User: The target is the Hpt domain protein from Roseovarius.
Target sequence: MAEAFDTRQLEELYQQLGQARADDVICGVLEELATLLSMVERCYREGRRQDMRRHVNTLSQLAAQIGLPLVARVARDVINCIDTGHTVPLAATLSRLVRAGEHSLVEIWDLKDMPI
Starting binder sequence: MSIEEIFEKILENVSKVRKGLLEMFSKAKNDEEAKEYLKELYKKDPELALMLSVIYNSVKAVDISDYDDEDFGEFLKIISKHVLKEVEKYRKKN

Here is the predicted structure of the unmutated complex.
Amino acid sequence: MAEAFDTRQLEELYQQLGQARADDVICGVLEELATLLSMVERCYREGRRQDMRRHVNTLSQLAAQIGLPLVARVARDVINCIDTGHTVPLAATLSRLVRAGEHSLVEIWDLKDMPI
Amino acid sequence: MSIEEIFEKILENVSKVRKGLLEMFSKAKNDEEAKEYLKELYKKDPELALMLSVIYNSVKAVDISDYDDEDFGEFLKIISKHVLKEVEKYRKKN
Repeated sequence: MAEAFDTRQLEELYQQLGQARADDVICGVLEELATLLSMVERCYREGRRQDMRRHVNTLSQLAAQIGLPLVARVARDVINCIDTGHTVPLAATLSRLVRAGEHSLVEIWDLKDMPI
Repeated sequence: MSIEEIFEKILENVSKVRKGLLEMFSKAKNDEEAKEYLKELYKKDPELALMLSVIYNSVKAVDISDYDDEDFGEFLKIISKHVLKEVEKYRKKN
């Protein structure tokens, strides 16, 4: 899988807030990322394309803010497939989004445990 | 060669299929040009031409230029599953 995680944004958080406070923010980020992925998948299964689109857009914005450019890019691919009505590539790009998102959860969690 | 067999070959040849699609999209900007490209490719490498032909409509909607072989392999597995499911539905109506 291509390099997905730019740690600079989260490393800056540790420098500004110190470990304990940064860990709390990162746990919140992990929870929000996981929740958005779950909501996106649920909306897809239920055929709720406009709700799906909104959650994918929120996920893209969060990903860009925290240094996950691959997740943000794949989220845009999903949005394009929704907007063009291409159901087969929508399924495939959603699968890539979920995979990249889950990998990012692991990488963010691992950053929390690394000494800085 | 059945469509199932073509997808088996696609999944066995991910790197070649990815490179072939990237080259085709660099030279063919619409369906008519892609059709002509694939006709010429069939003369040189008929197996590759068949593989690209069956996935063209599914892949043309996505910019694959940033995919690596691992990501593209996973993408193609999902494409295969959904296309074969659509083919199965068509066969049941016959």
No laboratory binding data stand behind anything said here; structures and outcomes alike are computed. The first trial combines D68L, D71Q and E86R. After these mutations, how well does the binder bind?

Advisor: Probably far less well than before, so the starting design stays the incumbent. In it, D68, in a loop, rests against the target's M1, while D71, on helix 5, forms salt bridges with the target's R96 and R99. E86, further along that helix, only grazes V88. The variant has no reliable modelled pose, so its new contacts can't be read. A plausible reason is charge: L68 and Q71 remove two negative charges near arginines, and R86 adds a positive one.

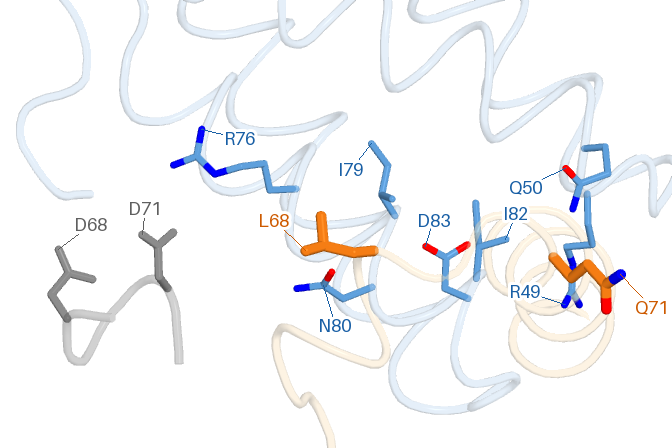
D71Q and D68L, with the variant laid onto the earlier design's pose: old side chains gray, new ones orange, and target residues, including R76, N80 and D83, blue. Each close-up shows one of several predicted models, with close polar atoms joined by dashes; the text counts only contacts that most of the models share.

User: Next, A61Q, D71Y and V83L go in together. Summarise the binding consequence.

Advisor: Strongly reduced binding is predicted, and the incumbent stays. A61 is a loop residue nestled against the target's H86 and P89; V83, on helix 5, makes only slight contact with V88. D71 again loses its charge, this time to a bulky aromatic. With no dependable pose for the variant, the three effects can't be separated, though losing the D71 salt bridges probably hurts.

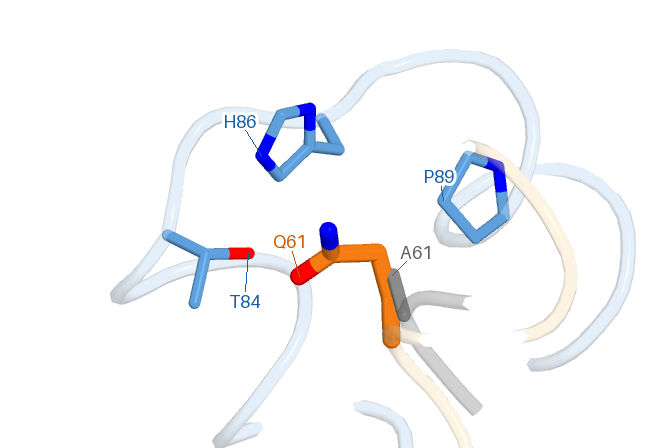
A61Q, with the target's T84, H86 and P89.

User: F75M is a single mutation on helix 5. Is binding preserved, improved or reduced?

Advisor: Reduced, according to the prediction; F75 stays. Both side chains sit against the target's A92, so the main contact survives. Nearby, though, I78 loses S95 and I79 loses A92, while D66 picks up M1. Perhaps the flexible methionine supports this nonpolar patch less well than the flat, rigid phenylalanine.

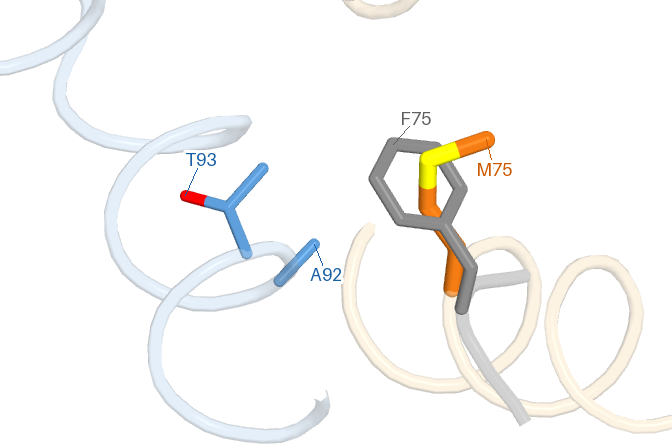
F75M, with the target's A92 and T93.

User: Now A61F, D71S and I79A together. How well does this binder bind?

Advisor: Probably less well than before, so none of the three is kept. F61 touches T84 and H86 but no longer P89. S71 merely brushes R96, with both salt bridges gone, and A79 has little left of I79's packing on V88 and A92. E74 gains a salt bridge with R99 and V83 settles against V88, but these gains apparently don't compensate for the lost charge and nonpolar surface.

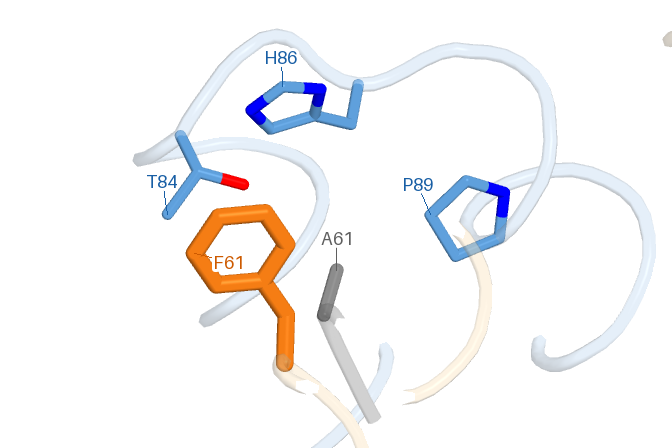
A61F, with the target's T84, H86 and P89.

User: What is the binding consequence of E70T, at the start of helix 5?

Advisor: Reduced binding, as modelled, and E70 is retained. Neither side chain has a lasting contact with the target. Elsewhere, D66 gains a salt bridge with R96 and I78 loses S95. Those shifts don't clearly explain the result; the loss of a negative charge facing an arginine-rich site may contribute.

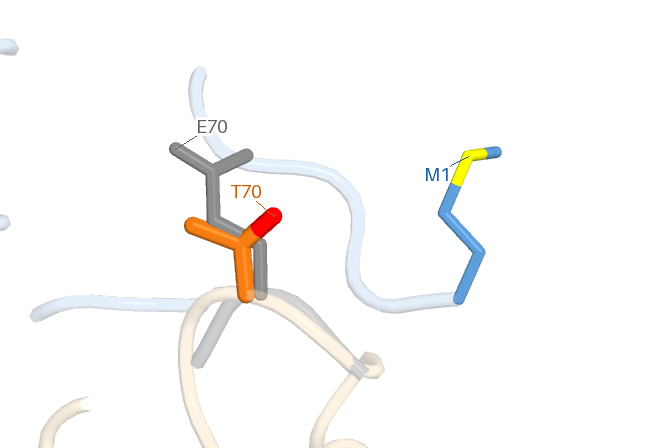
E70T, with the target's M1.

User: A61V is tried alone. Is binding preserved, improved or reduced?

Advisor: Improved, by prediction, and V61 is carried forward in the new incumbent. Valine keeps the packing on H86 and P89, and the backbone at 61 now hydrogen-bonds to N80. Further along the loop, D63's backbone bonds to D77 and D66 forms a salt bridge with R96, although I78 gives up S95. The likely reason is size: valine offers a little more nonpolar surface than alanine without much bulk.

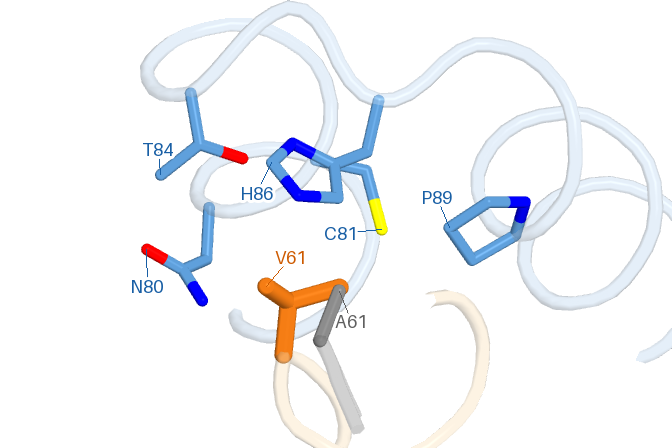
A61V, with the target's N80, C81, T84, H86 and P89.

User: After K43E, on helix 3, how well does the binder bind?

Advisor: Probably about as well as before; K43 stays. Neither lysine nor glutamate has a steady contact with the target, so even a full charge reversal has little to act on here.

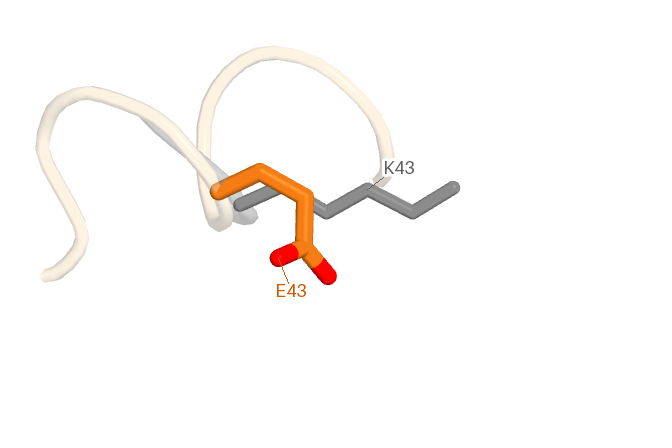
K43E, with no target residue close enough to be drawn.

User: Next come I55L, on helix 4, and F75W. What is the consequence for binding?

Advisor: Enhanced binding is predicted, and both mutations join the incumbent. Position 55 has no steady target contact before or after. W75 keeps the packing on A92 and adds a hydrogen bond to T93, something phenylalanine's side chain can't offer. S58 also reaches P89, and V62 reaches D77. Tryptophan's polar ring nitrogen beside T93 is an appealing explanation, but the trial doesn't separate it from I55L.

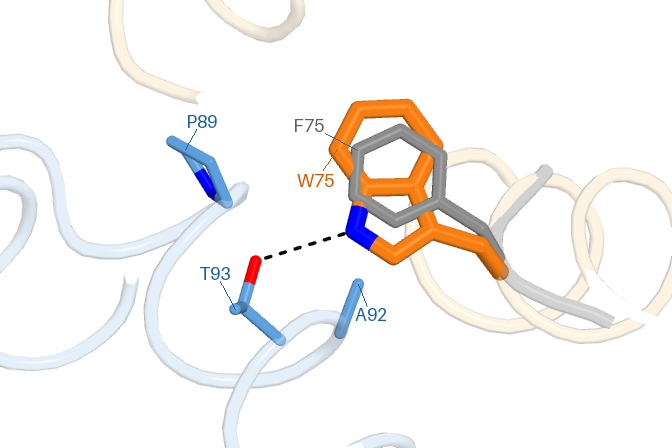
F75W, with the target's P89, A92 and T93.

User: E32S, V61F and I78D are combined. Is binding preserved, improved or reduced?

Advisor: Sharply reduced, the model predicts, so the incumbent is unchanged. E32, on helix 3, has no steady contact in either form. F61 loses P89 and the backbone bond to N80, shifting to T84 and H86. D78 gains a salt bridge with R99 but drops A91. A likely problem is a charged group placed among alanines, where I78 had been a good nonpolar match.

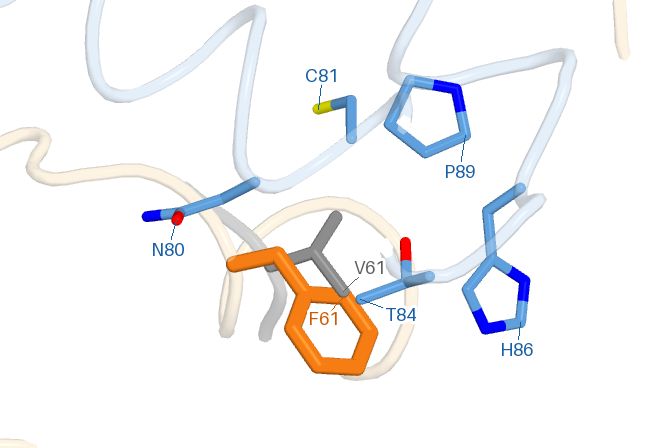
V61F, with the target's N80, C81, T84, H86 and P89.

User: And S58N alone, on helix 4: how well does the binder bind?

Advisor: Probably about as well as before, and S58 stays for now. Both side chains pack on P89. They are small and polar, which may be why the exchange matters so little.

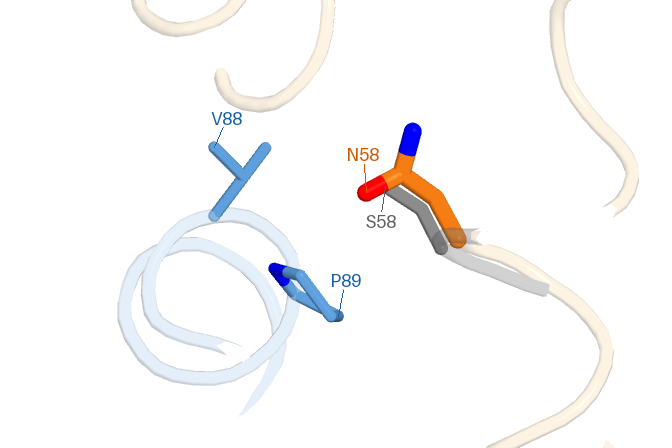
S58N, with the target's V88 and P89.

User: Summarise the effect of N57H, V61A and I78A together.

Advisor: Greatly reduced binding is expected, and all three are dropped. Position 57, on helix 4, only skims H86 either way. A61 keeps the backbone bond to N80 but loses H86, and A78 keeps A92 but loses A91. Y67 gains a hydrogen bond to R96. The simplest inference is that trimming two nonpolar side chains costs more than that bond returns.

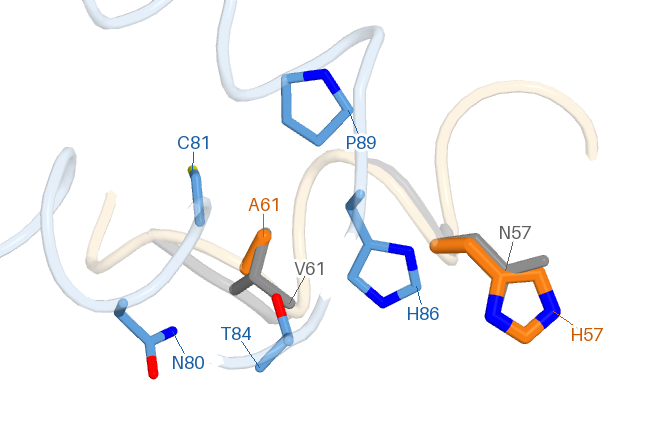
V61A and N57H, with the target's N80, C81, T84, H86 and P89.

User: N57E, S58N and Y67A are tried as a set. Is binding preserved, improved or reduced?

Advisor: Improved, on the prediction, and all three enter the new incumbent. E57 still only skims H86. N58 packs on V88 as well as P89. A67, in the loop, gives up most of Y67's contact with R96, yet its neighbors gain: D63 packs on R73 and bonds to it through its backbone, and D66 reaches L70. Removing the bulky tyrosine may let the loop settle closer. S58N made little difference alone, so the gain probably depends on the other two or on the combination.

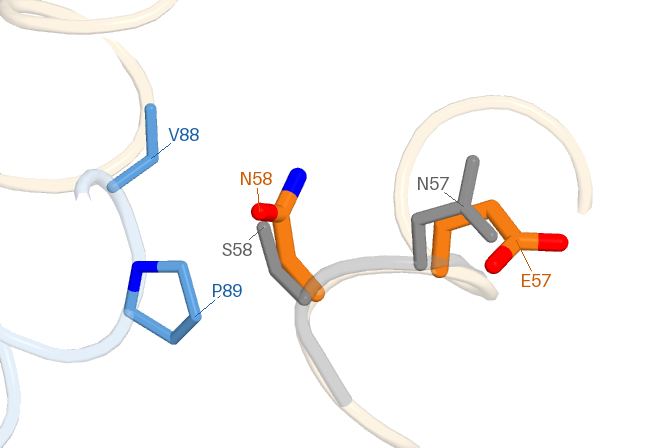
S58N and N57E, with the target's V88 and P89.

User: After V62I, E70D and I78M, how well does the binder bind?

Advisor: Probably far less well than before, so the incumbent holds. The whole modelled pose shifts. I62 loses V62's contacts with D77 and T93, D70 no longer grazes M1, and M78 keeps only A92. N58 loses V88, and D63 loses R73. These are conservative swaps, so a poorer fit in shape is likelier than lost polarity, but no single one can be blamed.

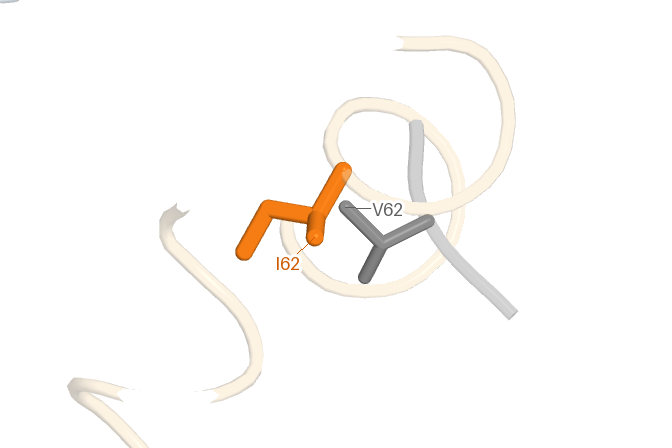
V62I, with the old binder laid onto the new pose and no target residue close enough to be drawn.

User: What do A67D and E74Y do to binding?

Advisor: Much reduced binding is predicted, and neither is kept. D67 gains a salt bridge with R96, and Y74, on helix 5, still packs on R99, as E74 did. W75 also reaches R96. Against that, N58 loses V88, while the backbone bonds from V61 to N80 and from D63 to R73 disappear. Tyrosine removes a negative charge beside R99, which may matter, but the two mutations aren't separated.

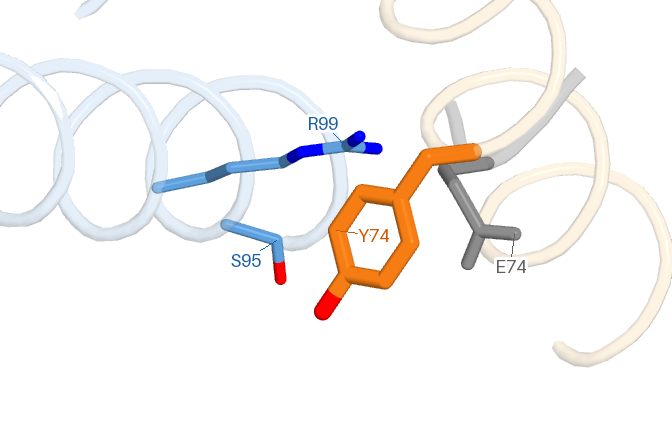
E74Y, with the target's S95 and R99.

User: I79V is a single small trim on helix 5. Is binding preserved, improved or reduced?

Advisor: Preserved, as far as the prediction shows; I79 remains. V79 keeps V88 but loses P89 and A92, while W75 picks up P89. Valine is still nonpolar and only slightly smaller, which probably explains the tolerance.

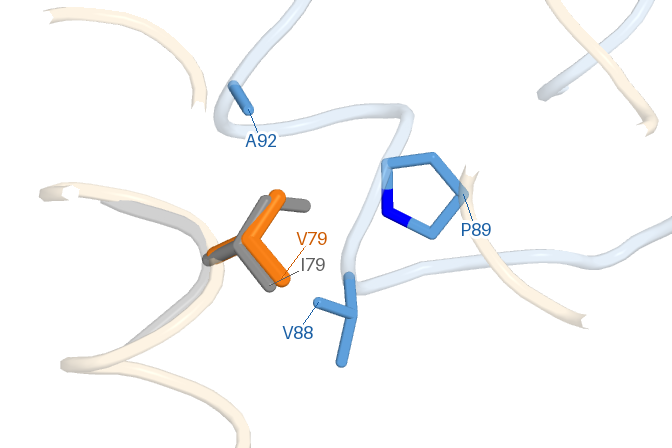
I79V, with the target's V88, P89 and A92.

User: V62F and D66Y are paired. How well does this binder bind?

Advisor: Probably far less well than before, leaving the incumbent in place. F62 keeps D77 but loses T93. Y66 still packs on R73, but D66's salt bridges with R73 and R96, its backbone bond to R96 and its contact with L70 are gone. Swapping an acid for a neutral ring between two arginines is a likely cause, though V62F may share it.

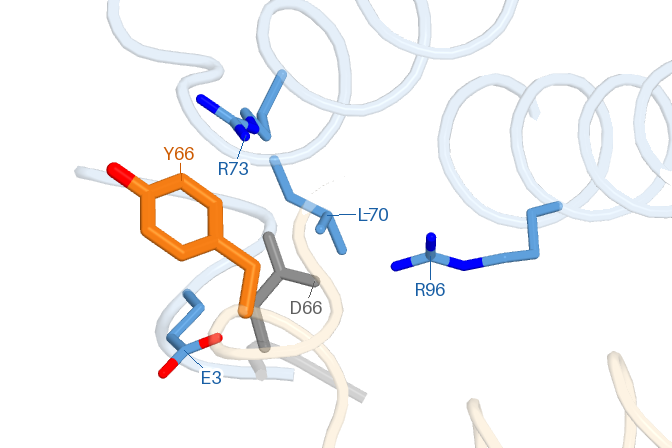
D66Y, with the target's E3, L70, R73 and R96.

User: Summarise the consequence of V62Y with W75N.

Advisor: Severely reduced binding is predicted, and both are rejected. The variant has no trustworthy pose. At stake are V62's packing on D77 and T93, and W75's packing on A92 and hydrogen bond to T93. Asparagine is much smaller and lacks the aromatic surface, which probably weakens the site.

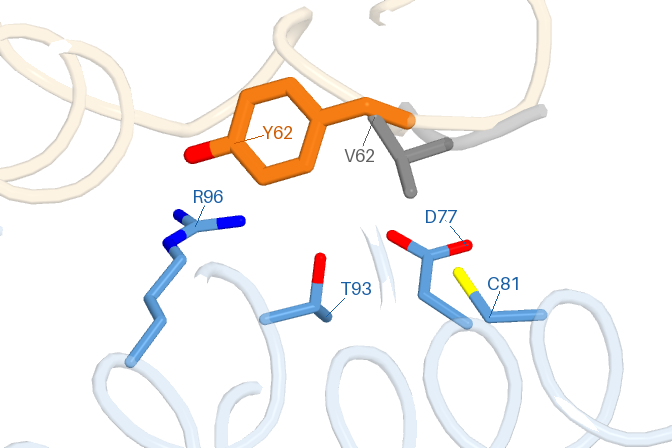
V62Y, with the variant laid onto the earlier design's pose, near the target's D77, C81, T93 and R96.

User: Which design is the overall best, then?

Advisor: The incumbent from the trial of N57E, S58N and Y67A, which also carries A61V, I55L and F75W. It is predicted to bind far better than the starting design.
Final binder sequence: MSIEEIFEKILENVSKVRKGLLEMFSKAKNDEEAKEYLKELYKKDPELALMLSVLYENVKVVDISDADDEDFGEWLKIISKHVLKEVEKYRKKN

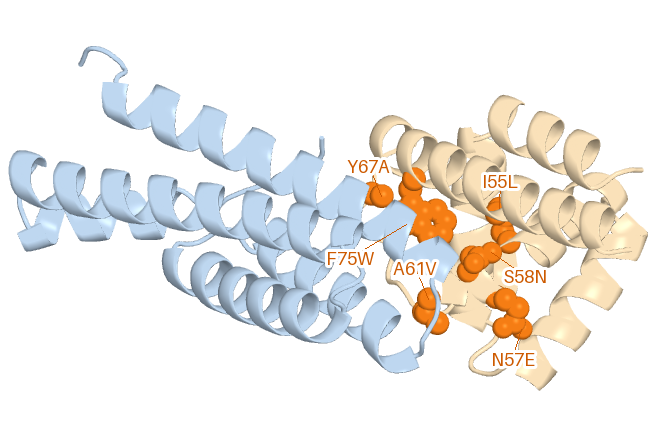
The whole final complex, with the target pale blue, the binder pale orange, and side chains that differ from the start shown as orange spheres.

User: What does this target want from a binder?

Advisor: The predictions favor two kinds of surface. The first is acidic, facing the target's R73, R96 and R99. D63 and D66 serve R73, D66 and D71 serve R96, and D71 and E74 sit by R99. Keep these acids: every variant that neutralized D66, D71 or E74 was predicted to be worse, though always alongside other mutations.

The second is nonpolar, facing H86, V88, P89, A91 and A92. At 61, valine beats alanine in a direct comparison, while phenylalanine and glutamine appeared only in weaker combinations. At 75, an aromatic is favored: methionine alone was worse, and tryptophan can add a bond to T93. I78 looks best left as a nonpolar isoleucine, and V62 as valine, though their replacements were never tested alone. Position 79 accepts isoleucine or valine.

Position 58 takes serine or asparagine, and 43 tolerates a charge reversal. Distance from the target is no guarantee of freedom, however: E70T was predicted to weaken binding without touching it. Avoid, above all, stripping acids from the arginine side or putting charge into the alanine patch.